Designing a minibinder for an HTH marR-type domain-containing protein

The target is an HTH marR-type domain-containing protein from unclassified Bacteroidota.

Target sequence, possibly one domain of the protein: MKKTIDVMKEKRTVSVEVKNRIKAFNKLKKLILNSLKSGEKTIPEIAKELELDSDAVTYNLMTLLKYGFIVTGEIDDDDEYYYYKLKEKK

Starting binder sequence: MSEELRTIKKMREIVKEFPVDSEESVYELFRVLDEYGLTTLPERDPKTGEPVLALQFGDVISAIPIDEDNVENYKEVIDEALDFFEEEFSQ

Predicted starting complex, target first:
Amino acid sequence: MKKTIDVMKEKRTVSVEVKNRIKAFNKLKKLILNSLKSGEKTIPEIAKELELDSDAVTYNLMTLLKYGFIVTGEIDDDDEYYYYKLKEKK
Amino acid sequence: MSEELRTIKKMREIVKEFPVDSEESVYELFRVLDEYGLTTLPERDPKTGEPVLALQFGDVISAIPIDEDNVENYKEVIDEALDFFEEEFSQ
């Protein structure tokens, strides 16, 4: 008794662009969170470790902040970059 | 019952019981469901600019129009996506 329109709207509206963005987010989320398991890092450190453009790291890391996967730490010694770290679970 | 279907059942229970009253609680729900393998990402339809919620479970991806000003609509859209995923993994 499921309404095809209600459940299948995503098939009518799922663009290649939207599919690619969620696939990319899912992949980069896993890479960034795994990178942070060894300790807090700045965006340039994450980008260097993962061999990714720092723009891609920045965009996805800001999303992870909004979700609450990660939090900001202290600013680095040069006052240029914040450290980021995994959010501690209660 | 398959592992995917057991996971979908668990996620339905989480969505049912999870209180949403703000944008912040919506994003917390997204994070909690991510632990069960459901990726969510708010997006815009590139042609119309209308808001959609993109969702991925396993290899299956959906995007459902959403009323971003209505936090309860996020739970409704997630439930609709879970119905779709359940149907896909039941075959």
């Amino acid at each position: 008794m499921k309404k095809t329109i209600d459940v299948m709207k995503e098939k009518r509206t799922v663009s290649v662009e939207v599919k690619n963005r969620i696939k990319a987010f899912n992949k980069l989320k896993k890479l960034i969170l795994n990178s942070l398991k060894s300790g807090e890092k700045t965006i340039p450190e994450i980008a260097k470790e993962l061999e990714l453009d720092s723009d891609a790291v920045t965009y996805n890391l800001m999303t992870l902040l909004k979700y609450g996967f990660i939090v900001t730490g202290e600013i680095d010694d040069d006052d240029e970059y914040y450290y980021y770290k995994l959010k501690e679970k209660k | 019952m398959s592992e995917e279907l057991r996971t979908i059942k668990k996620m339905r229970e989480i969505v049912k019981e999870f209180p949403v009253d703000s944008e912040e609680s919506v994003y917390e729900l997204f994070r909690v469901l991510d632990e069960y393998g459901l990726t969510t990402l708010p997006e815009r339809d590139p042609k119309t600019g209308e808001p959609v919620l993109a969702l991925q479970f396993g290899d299956v991806i959906s995007a459902i129009p959403i009323d971003e000003d209505n936090v309860e609509n996020y739970k409704e859209v997630i439930d609709e996506a879970l119905d779709f995923f359940e149907e896909e993994f039941s075959q």

All structures and effects on binding below are computed, so they are plausible estimates rather than measurements.

1. With phenylalanine in place of Ala54 and arginine in place of Glu86 in the binder, predicted binding is much weaker. Ala54, on strand 2, rests against target Ile22. The ring also reaches target Val18 and Arg21, but binder Leu41 and Glu43 lose their packing against that arginine, so a rigid ring may crowd its neighbors. Position 86, on helix 3, has no stable contact with the target, though its edit may still contribute. The starting design remains the current lead.

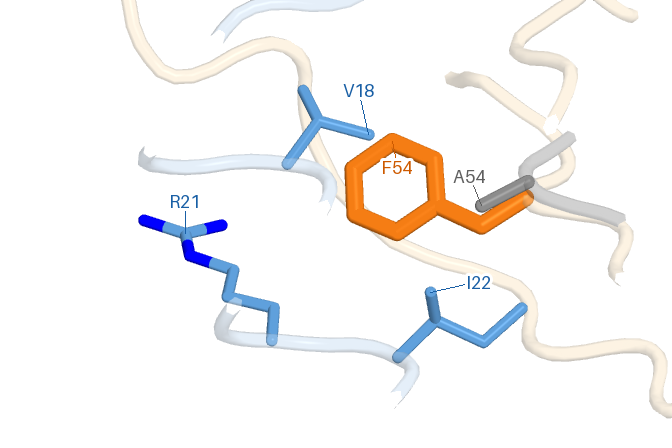
Phenylalanine (orange) in place of binder Ala54 (gray), with target Val18, Arg21 and Ile22 (blue). The close-ups each come from a single predicted structure, whose polar contacts are dashed; the discussion ignores those that don't recur across predictions.

2. Aspartate in place of both Pro42 and Glu43, on binder strand 1, is expected to enhance affinity. Proline only grazes target Tyr67, whereas Asp42 lies against it, hydrogen-bonds with it, partly through backbone, and forms a salt bridge with target Lys66. Asp43 keeps the salt bridge to target Arg21, which gains a backbone hydrogen bond with binder Arg44. These gains plausibly outweigh the lost links from binder Glu23 to target Lys66 and from binder Thr40 to target Tyr67. Both edits pass into the current lead.

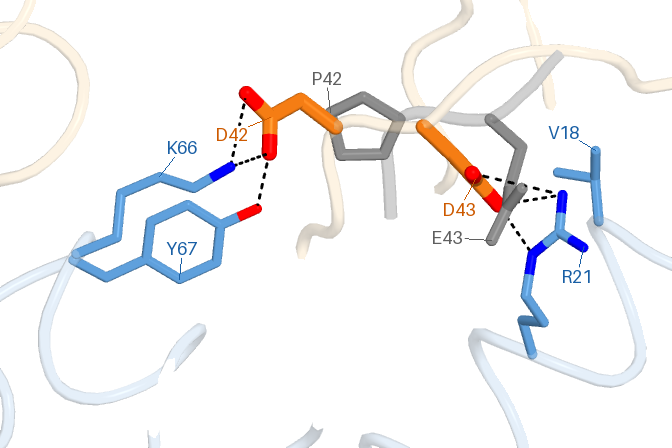
Aspartate in place of binder Pro42 and Glu43, with target Val18, Arg21, Lys66 and Tyr67.

3. A design with alanine in place of Leu41 and glutamate in place of Gln56 is far inferior by the score. Leu41, on strand 1, sits against target Arg21, Ile22 and Phe25, while alanine reaches only Phe25. On strand 2, Glu56 keeps target Ile22 but lacks glutamine's hydrogen bond to target Asn26, and the binder shifts position. Stripping leucine from a hydrophobic patch is a likely cause, although the paired edits leave this unproven. Neither is kept.

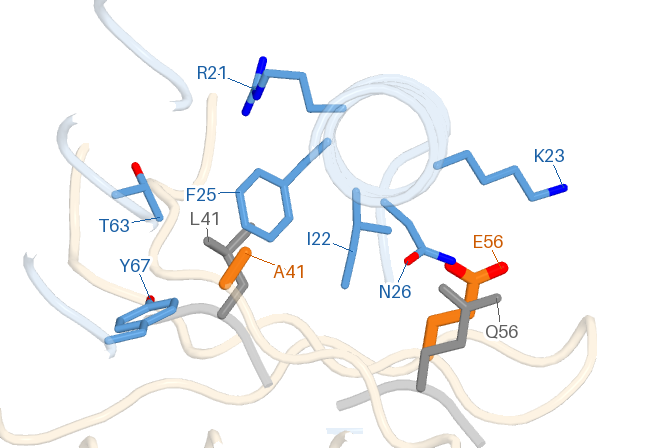
Alanine in place of binder Leu41 and glutamate in place of Gln56, with target Arg21, Ile22, Phe25 and Asn26.

4. Aspartate in place of Tyr27, on binder helix 2, has a strongly negative predicted effect. Tyrosine lies against target Lys66 and Tyr67; with aspartate, the binder can no longer be placed reliably. A short, charged side chain probably cannot supply the nonpolar surface that the ring offers. Tyr27 stays.

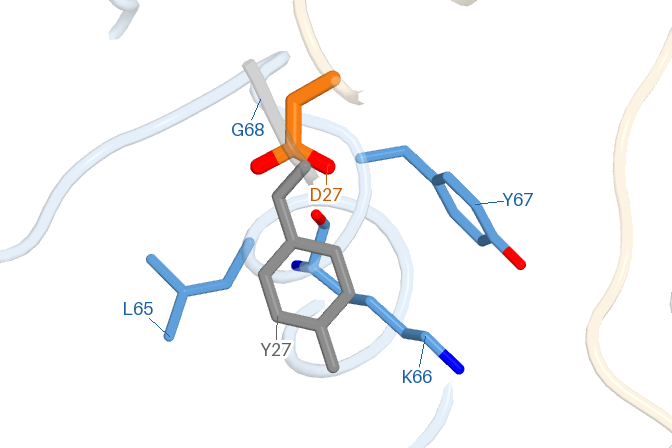
Aspartate in place of binder Tyr27, with target Lys66 and Tyr67.

5. Methionine in place of Tyr27, together with tryptophan in place of Glu87, leaves predicted binding about the same. Methionine gives up target Lys66 but still touches target Tyr67, and position 87, on helix 3, makes no lasting contact either way. Set beside the aspartate result, this suggests that position 27 needs nonpolar bulk, which need not be aromatic. The current lead is unchanged.

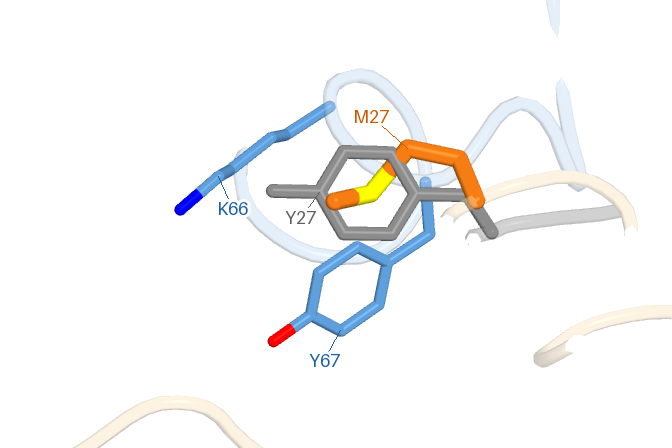
Methionine in place of binder Tyr27, with target Lys66 and Tyr67.

6. With methionine in place of Ala54 and arginine in place of Ser62, the design is level with the current lead by the score. Methionine extends from target Ile22 to Val18 and Arg21, and Arg62, on strand 3, brushes target Thr13 and Val14. Meanwhile binder Arg44 loses its hydrogen bond to target Arg21, and binder Ala63 leaves target Val14. A flexible chain may fit position 54 more easily than a ring, but the pair brings no net gain and is dropped.

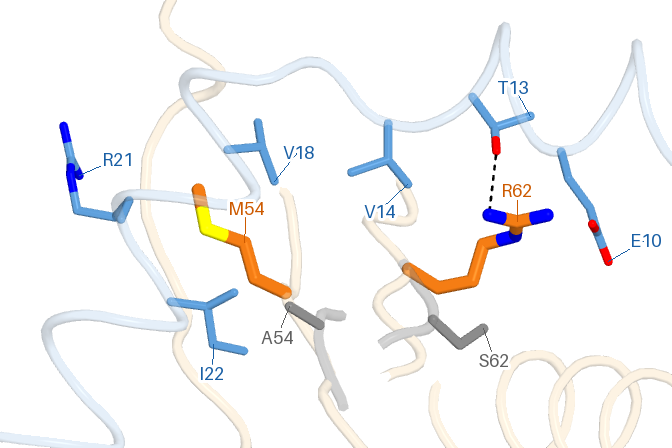
Methionine in place of binder Ala54 and arginine in place of Ser62, with target Thr13, Val14, Val18, Arg21 and Ile22.

7. Leucine in place of Glu35 and serine in place of Lys47 are together expected to reduce affinity sharply. In the current lead, Glu35 on helix 2 only just reaches target Lys89, and Lys47, in a loop, has no consistent partner on the target. The edited binder has no dependable placement. Removing an acid near a lysine-rich surface might weaken electrostatic attraction, but such slight contacts do not explain so large a loss. Both edits are discarded.

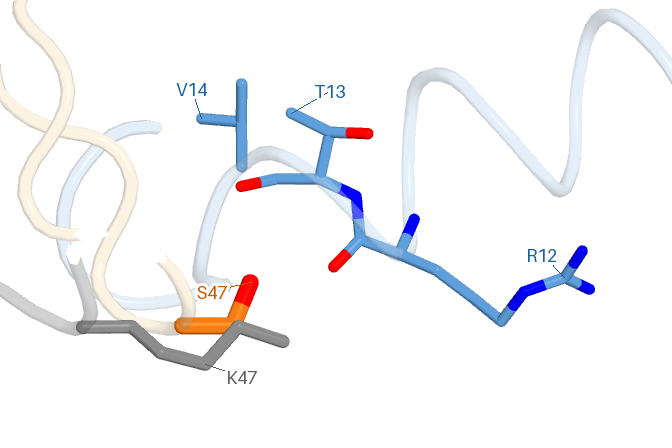
Serine in place of binder Lys47, overlaid on the earlier design's pose, with target Arg12, Thr13 and Val14.

8. For glutamate in place of Leu55, on binder strand 2, predicted binding is far weaker. Leucine makes only glancing contact with target Ile22, yet without it the arrangement of the complex becomes uncertain. It may support the binder's own fold, where burying a charge would be costly. The current lead stands.

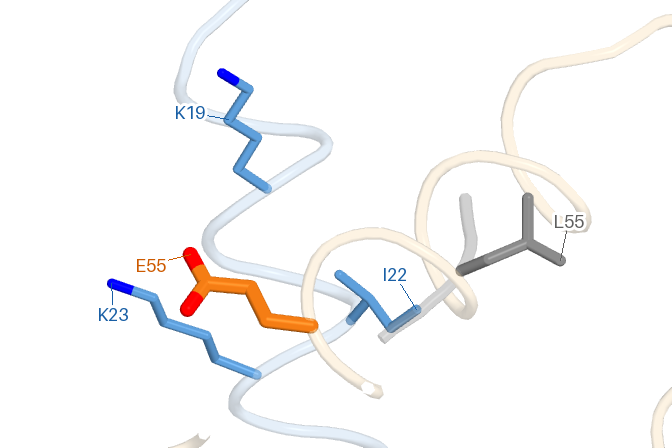
Glutamate in place of binder Leu55, overlaid on the earlier design's pose, with target Lys19, Ile22 and Lys23.

9. Tryptophan in place of Ile61, on binder strand 3, has a roughly neutral predicted effect. Isoleucine touches target Lys19, Ile22 and Lys23, while the larger tryptophan meets only Lys19. Binder Pro65 gains contact with target Arg12, which may compensate. A bigger side chain does not necessarily cover more of the target, and this one is not adopted.

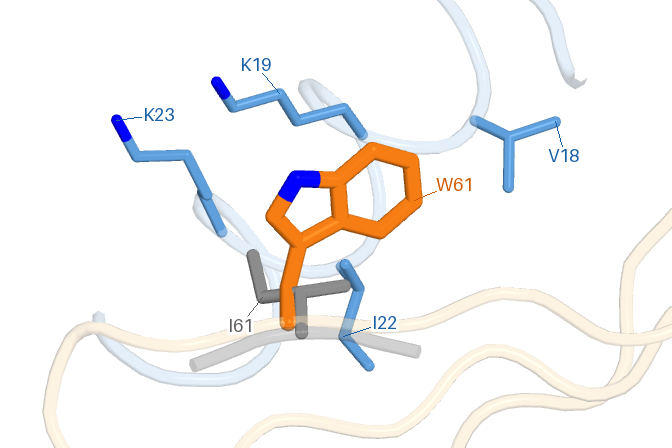
Tryptophan in place of binder Ile61, with target Lys19, Ile22 and Lys23.

10. Proline in place of Leu55 makes the design markedly inferior by the score. As with glutamate, a residue that scarcely meets target Ile22 is replaced and no trustworthy complex emerges. Proline restricts the backbone and lacks the amide hydrogen used in strand pairing, so both results point toward a structural role for leucine, which stays.

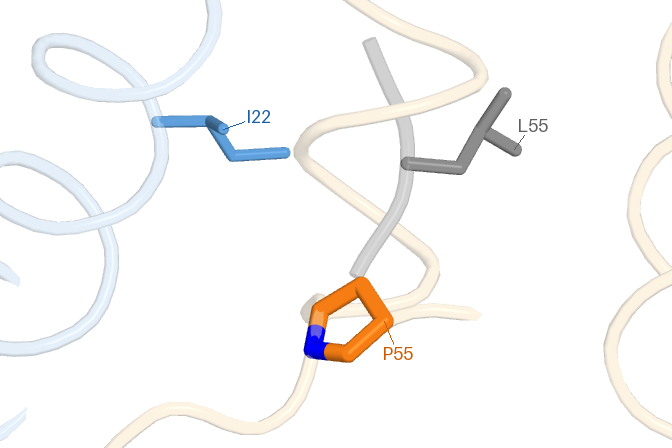
Proline in place of binder Leu55, overlaid on the earlier design's pose, with target Ile22.

11. With glutamine in place of Asp34 and tyrosine in place of Phe84, the predicted effect is strongly negative. Asp34, on helix 2, forms a salt bridge with target Lys29 and touches target Phe69. Glutamine keeps both partners but exchanges the charge pair for a hydrogen bond, and binder Asp42 loses packing and a hydrogen bond with target Tyr67. Neither ring at position 84, on helix 3, engages the target consistently. The longer glutamine may disturb the fit around Tyr67, though the edits are not separated. Neither is retained.

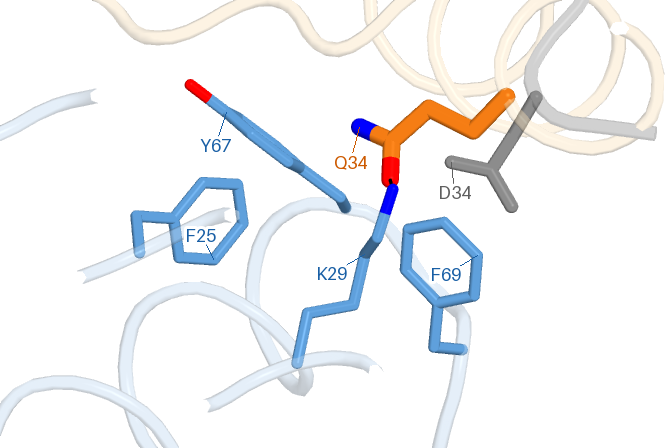
Glutamine in place of binder Asp34, with target Lys29, Tyr67 and Phe69.

12. Phenylalanine in place of Asp43 and valine in place of Ile61 are expected to leave affinity much as it is. Phe43 trades the salt bridge with target Arg21 for packing against that residue and target Val18. Valine keeps isoleucine's partners and adds target Val14, while binder Arg44 and Pro46 lose their links to target Arg21 and Glu17, respectively. Nonpolar contact may offset the lost charge pair. The current lead does not change.

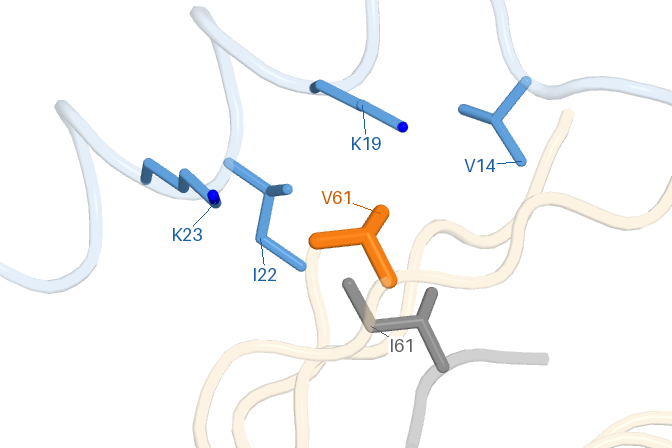
Valine in place of binder Ile61, with target Val14, Lys19, Ile22 and Lys23.

13. With tyrosine in place of Phe30, on binder helix 2, predicted binding is stronger. Both rings lie against target Tyr67, and the added hydroxyl shows no hydrogen bond to the target. Elsewhere, binder Asp43 gains packing against target Arg21, and binder Glu80 forms a salt bridge with target Arg12. Binder Asp42 loses its bridge to target Lys66, and binder Arg44 its hydrogen bond to Arg21. The local contacts do not explain the gain, which may reflect a small adjustment across the interface. This design becomes the current lead.

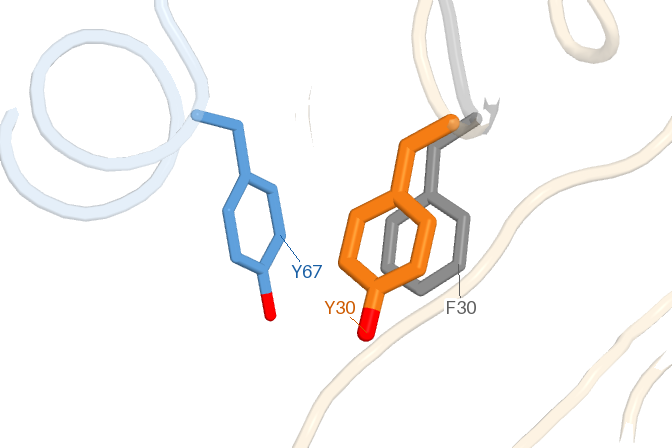
Tyrosine in place of binder Phe30, with target Tyr67.

14. Aspartate in place of Phe84 gives a design comparable to the current lead by the score. The ring only skims target Lys9, and aspartate finds no regular partner. The salt bridge from binder Glu80 to target Arg12 also disappears, suggesting that this part of helix 3 contributes little. The edit is set aside.

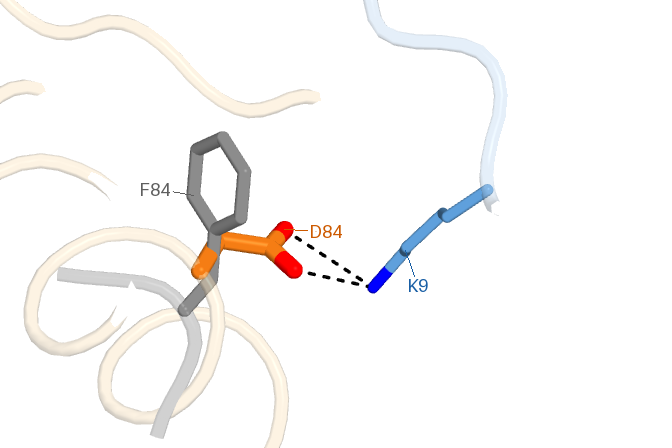
Aspartate in place of binder Phe84, with target Lys9.

15. Leucine in place of Gln56 makes little difference to predicted binding. Glutamine touches target Ile22 and Asn26 and hydrogen-bonds to the latter. Leucine cannot form that bond, but it touches both residues and adds target Lys23, apparently an even exchange. The current lead keeps Gln56.

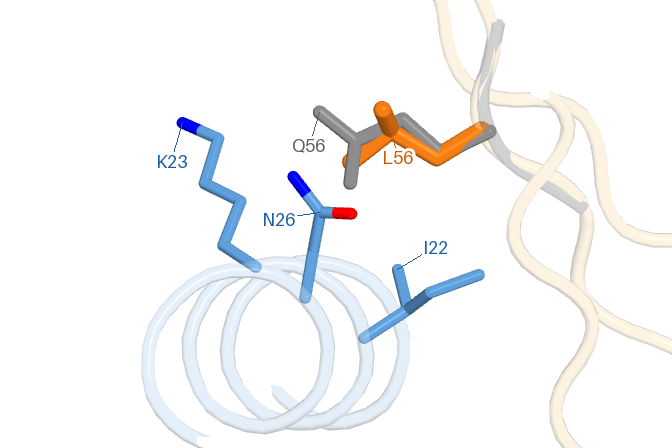
Leucine in place of binder Gln56, with target Ile22, Lys23 and Asn26.

16. For glutamate in place of Gln56 with tyrosine in place of Phe84, the predicted effect is about neutral. Glu56 preserves the contact with target Ile22 and the hydrogen bond to target Asn26. Tyr84 leans on target Arg12 rather than brushing Lys9, and Arg12 loses its bridge to binder Glu80. This tolerance casts suspicion on Ala41 in design 3 and Gln34 in design 11, although the current lead has changed since then. Neither edit is carried forward.

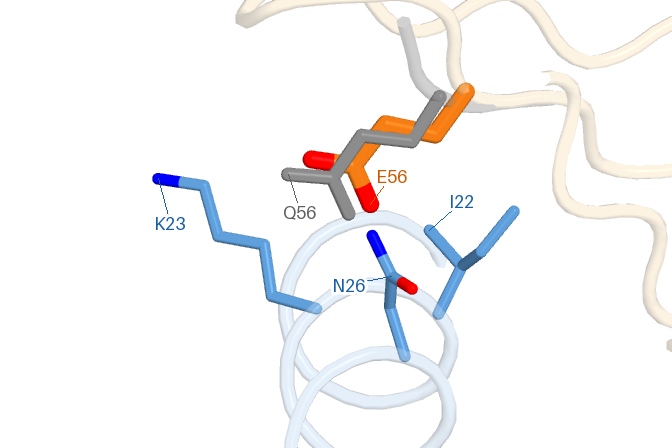
Glutamate in place of binder Gln56, with target Ile22, Lys23 and Asn26.

17. Alanine in place of Glu87 is not expected to alter affinity appreciably. Neither side chain holds a contact with the target, just as with tryptophan earlier, so the position appears to lie outside the interface. Glu87 remains.

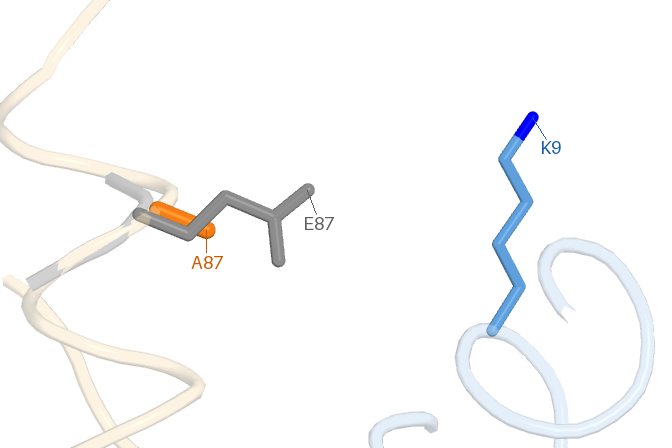
Alanine in place of binder Glu87, with target Lys9.

18. With serine in place of Asp34 and glutamate in place of Asp42, predicted binding is essentially unchanged. Serine replaces the salt bridge to target Lys29 with a hydrogen bond and still touches target Phe69. Glu42 keeps the packing and backbone hydrogen bond with target Tyr67, gives up the other hydrogen bond to it, and restores the bridge to target Lys66. Binder Thr39 loses contact with target Ile22, and binder Gln56 its hydrogen bond to target Asn26. A small polar residue may suffice at position 34, or Glu42 may compensate. The current lead holds.

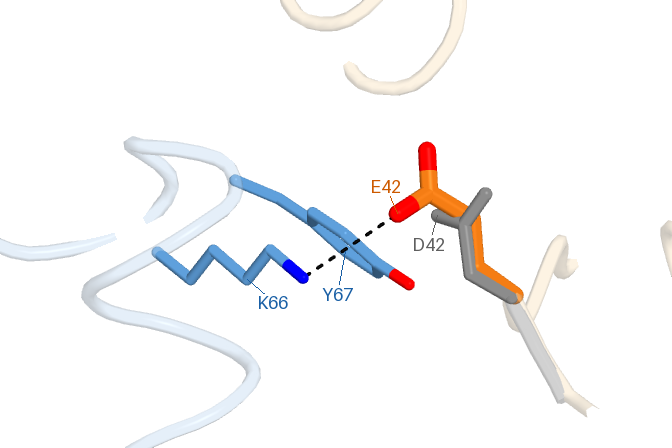
Glutamate in place of binder Asp42, with target Lys66 and Tyr67.

The best design overall is design 13, with tyrosine in place of Phe30 and aspartate in place of both Pro42 and Glu43. Its predicted binding is stronger than the starting design's, and its interface is modelled with confidence.

Final binder sequence: MSEELRTIKKMREIVKEFPVDSEESVYELYRVLDEYGLTTLDDRDPKTGEPVLALQFGDVISAIPIDEDNVENYKEVIDEALDFFEEEFSQ

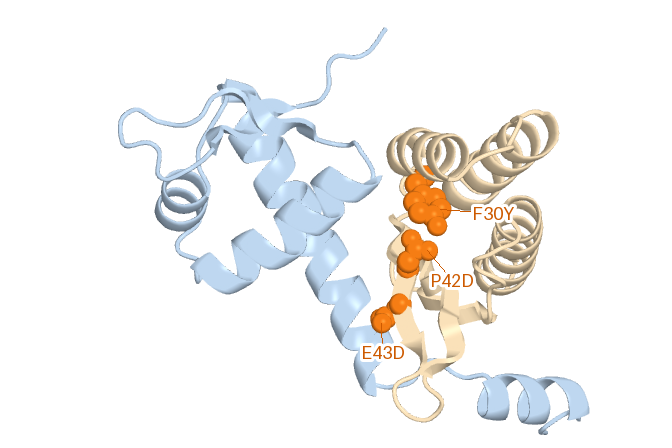
The final complex, with the target in pale blue, the binder in pale orange and the side chains that differ from the start as orange spheres.

The predictions favor a binder that surrounds target Tyr67. On the binder, this means nonpolar bulk at position 27, either tyrosine or methionine, and tyrosine over phenylalanine at 30. They also favor acidic or polar groups facing the target's basic residues: the aspartate pair at binder positions 42 and 43, near target Lys66 and Arg21, and a short hydrogen-bonding side chain at binder position 34, opposite target Lys29. In paired edits, glutamate is tolerated at 42 and phenylalanine at 43.

Around target Ile22 and Phe25, the favored designs keep the binder's hydrophobic Leu41, beside Thr39, which hydrogen-bonds to target Asn26 and Lys29 but is never edited. Binder positions 56 and 61 accept some variety without predicted gain, and 84 and 87 appear to matter little.

The predictions disfavor aspartate at binder position 27 and glutamate or proline at 55. Alanine at 41, phenylalanine at 54, glutamine at 34 and leucine at 35 also warrant caution, though each appears only alongside another edit.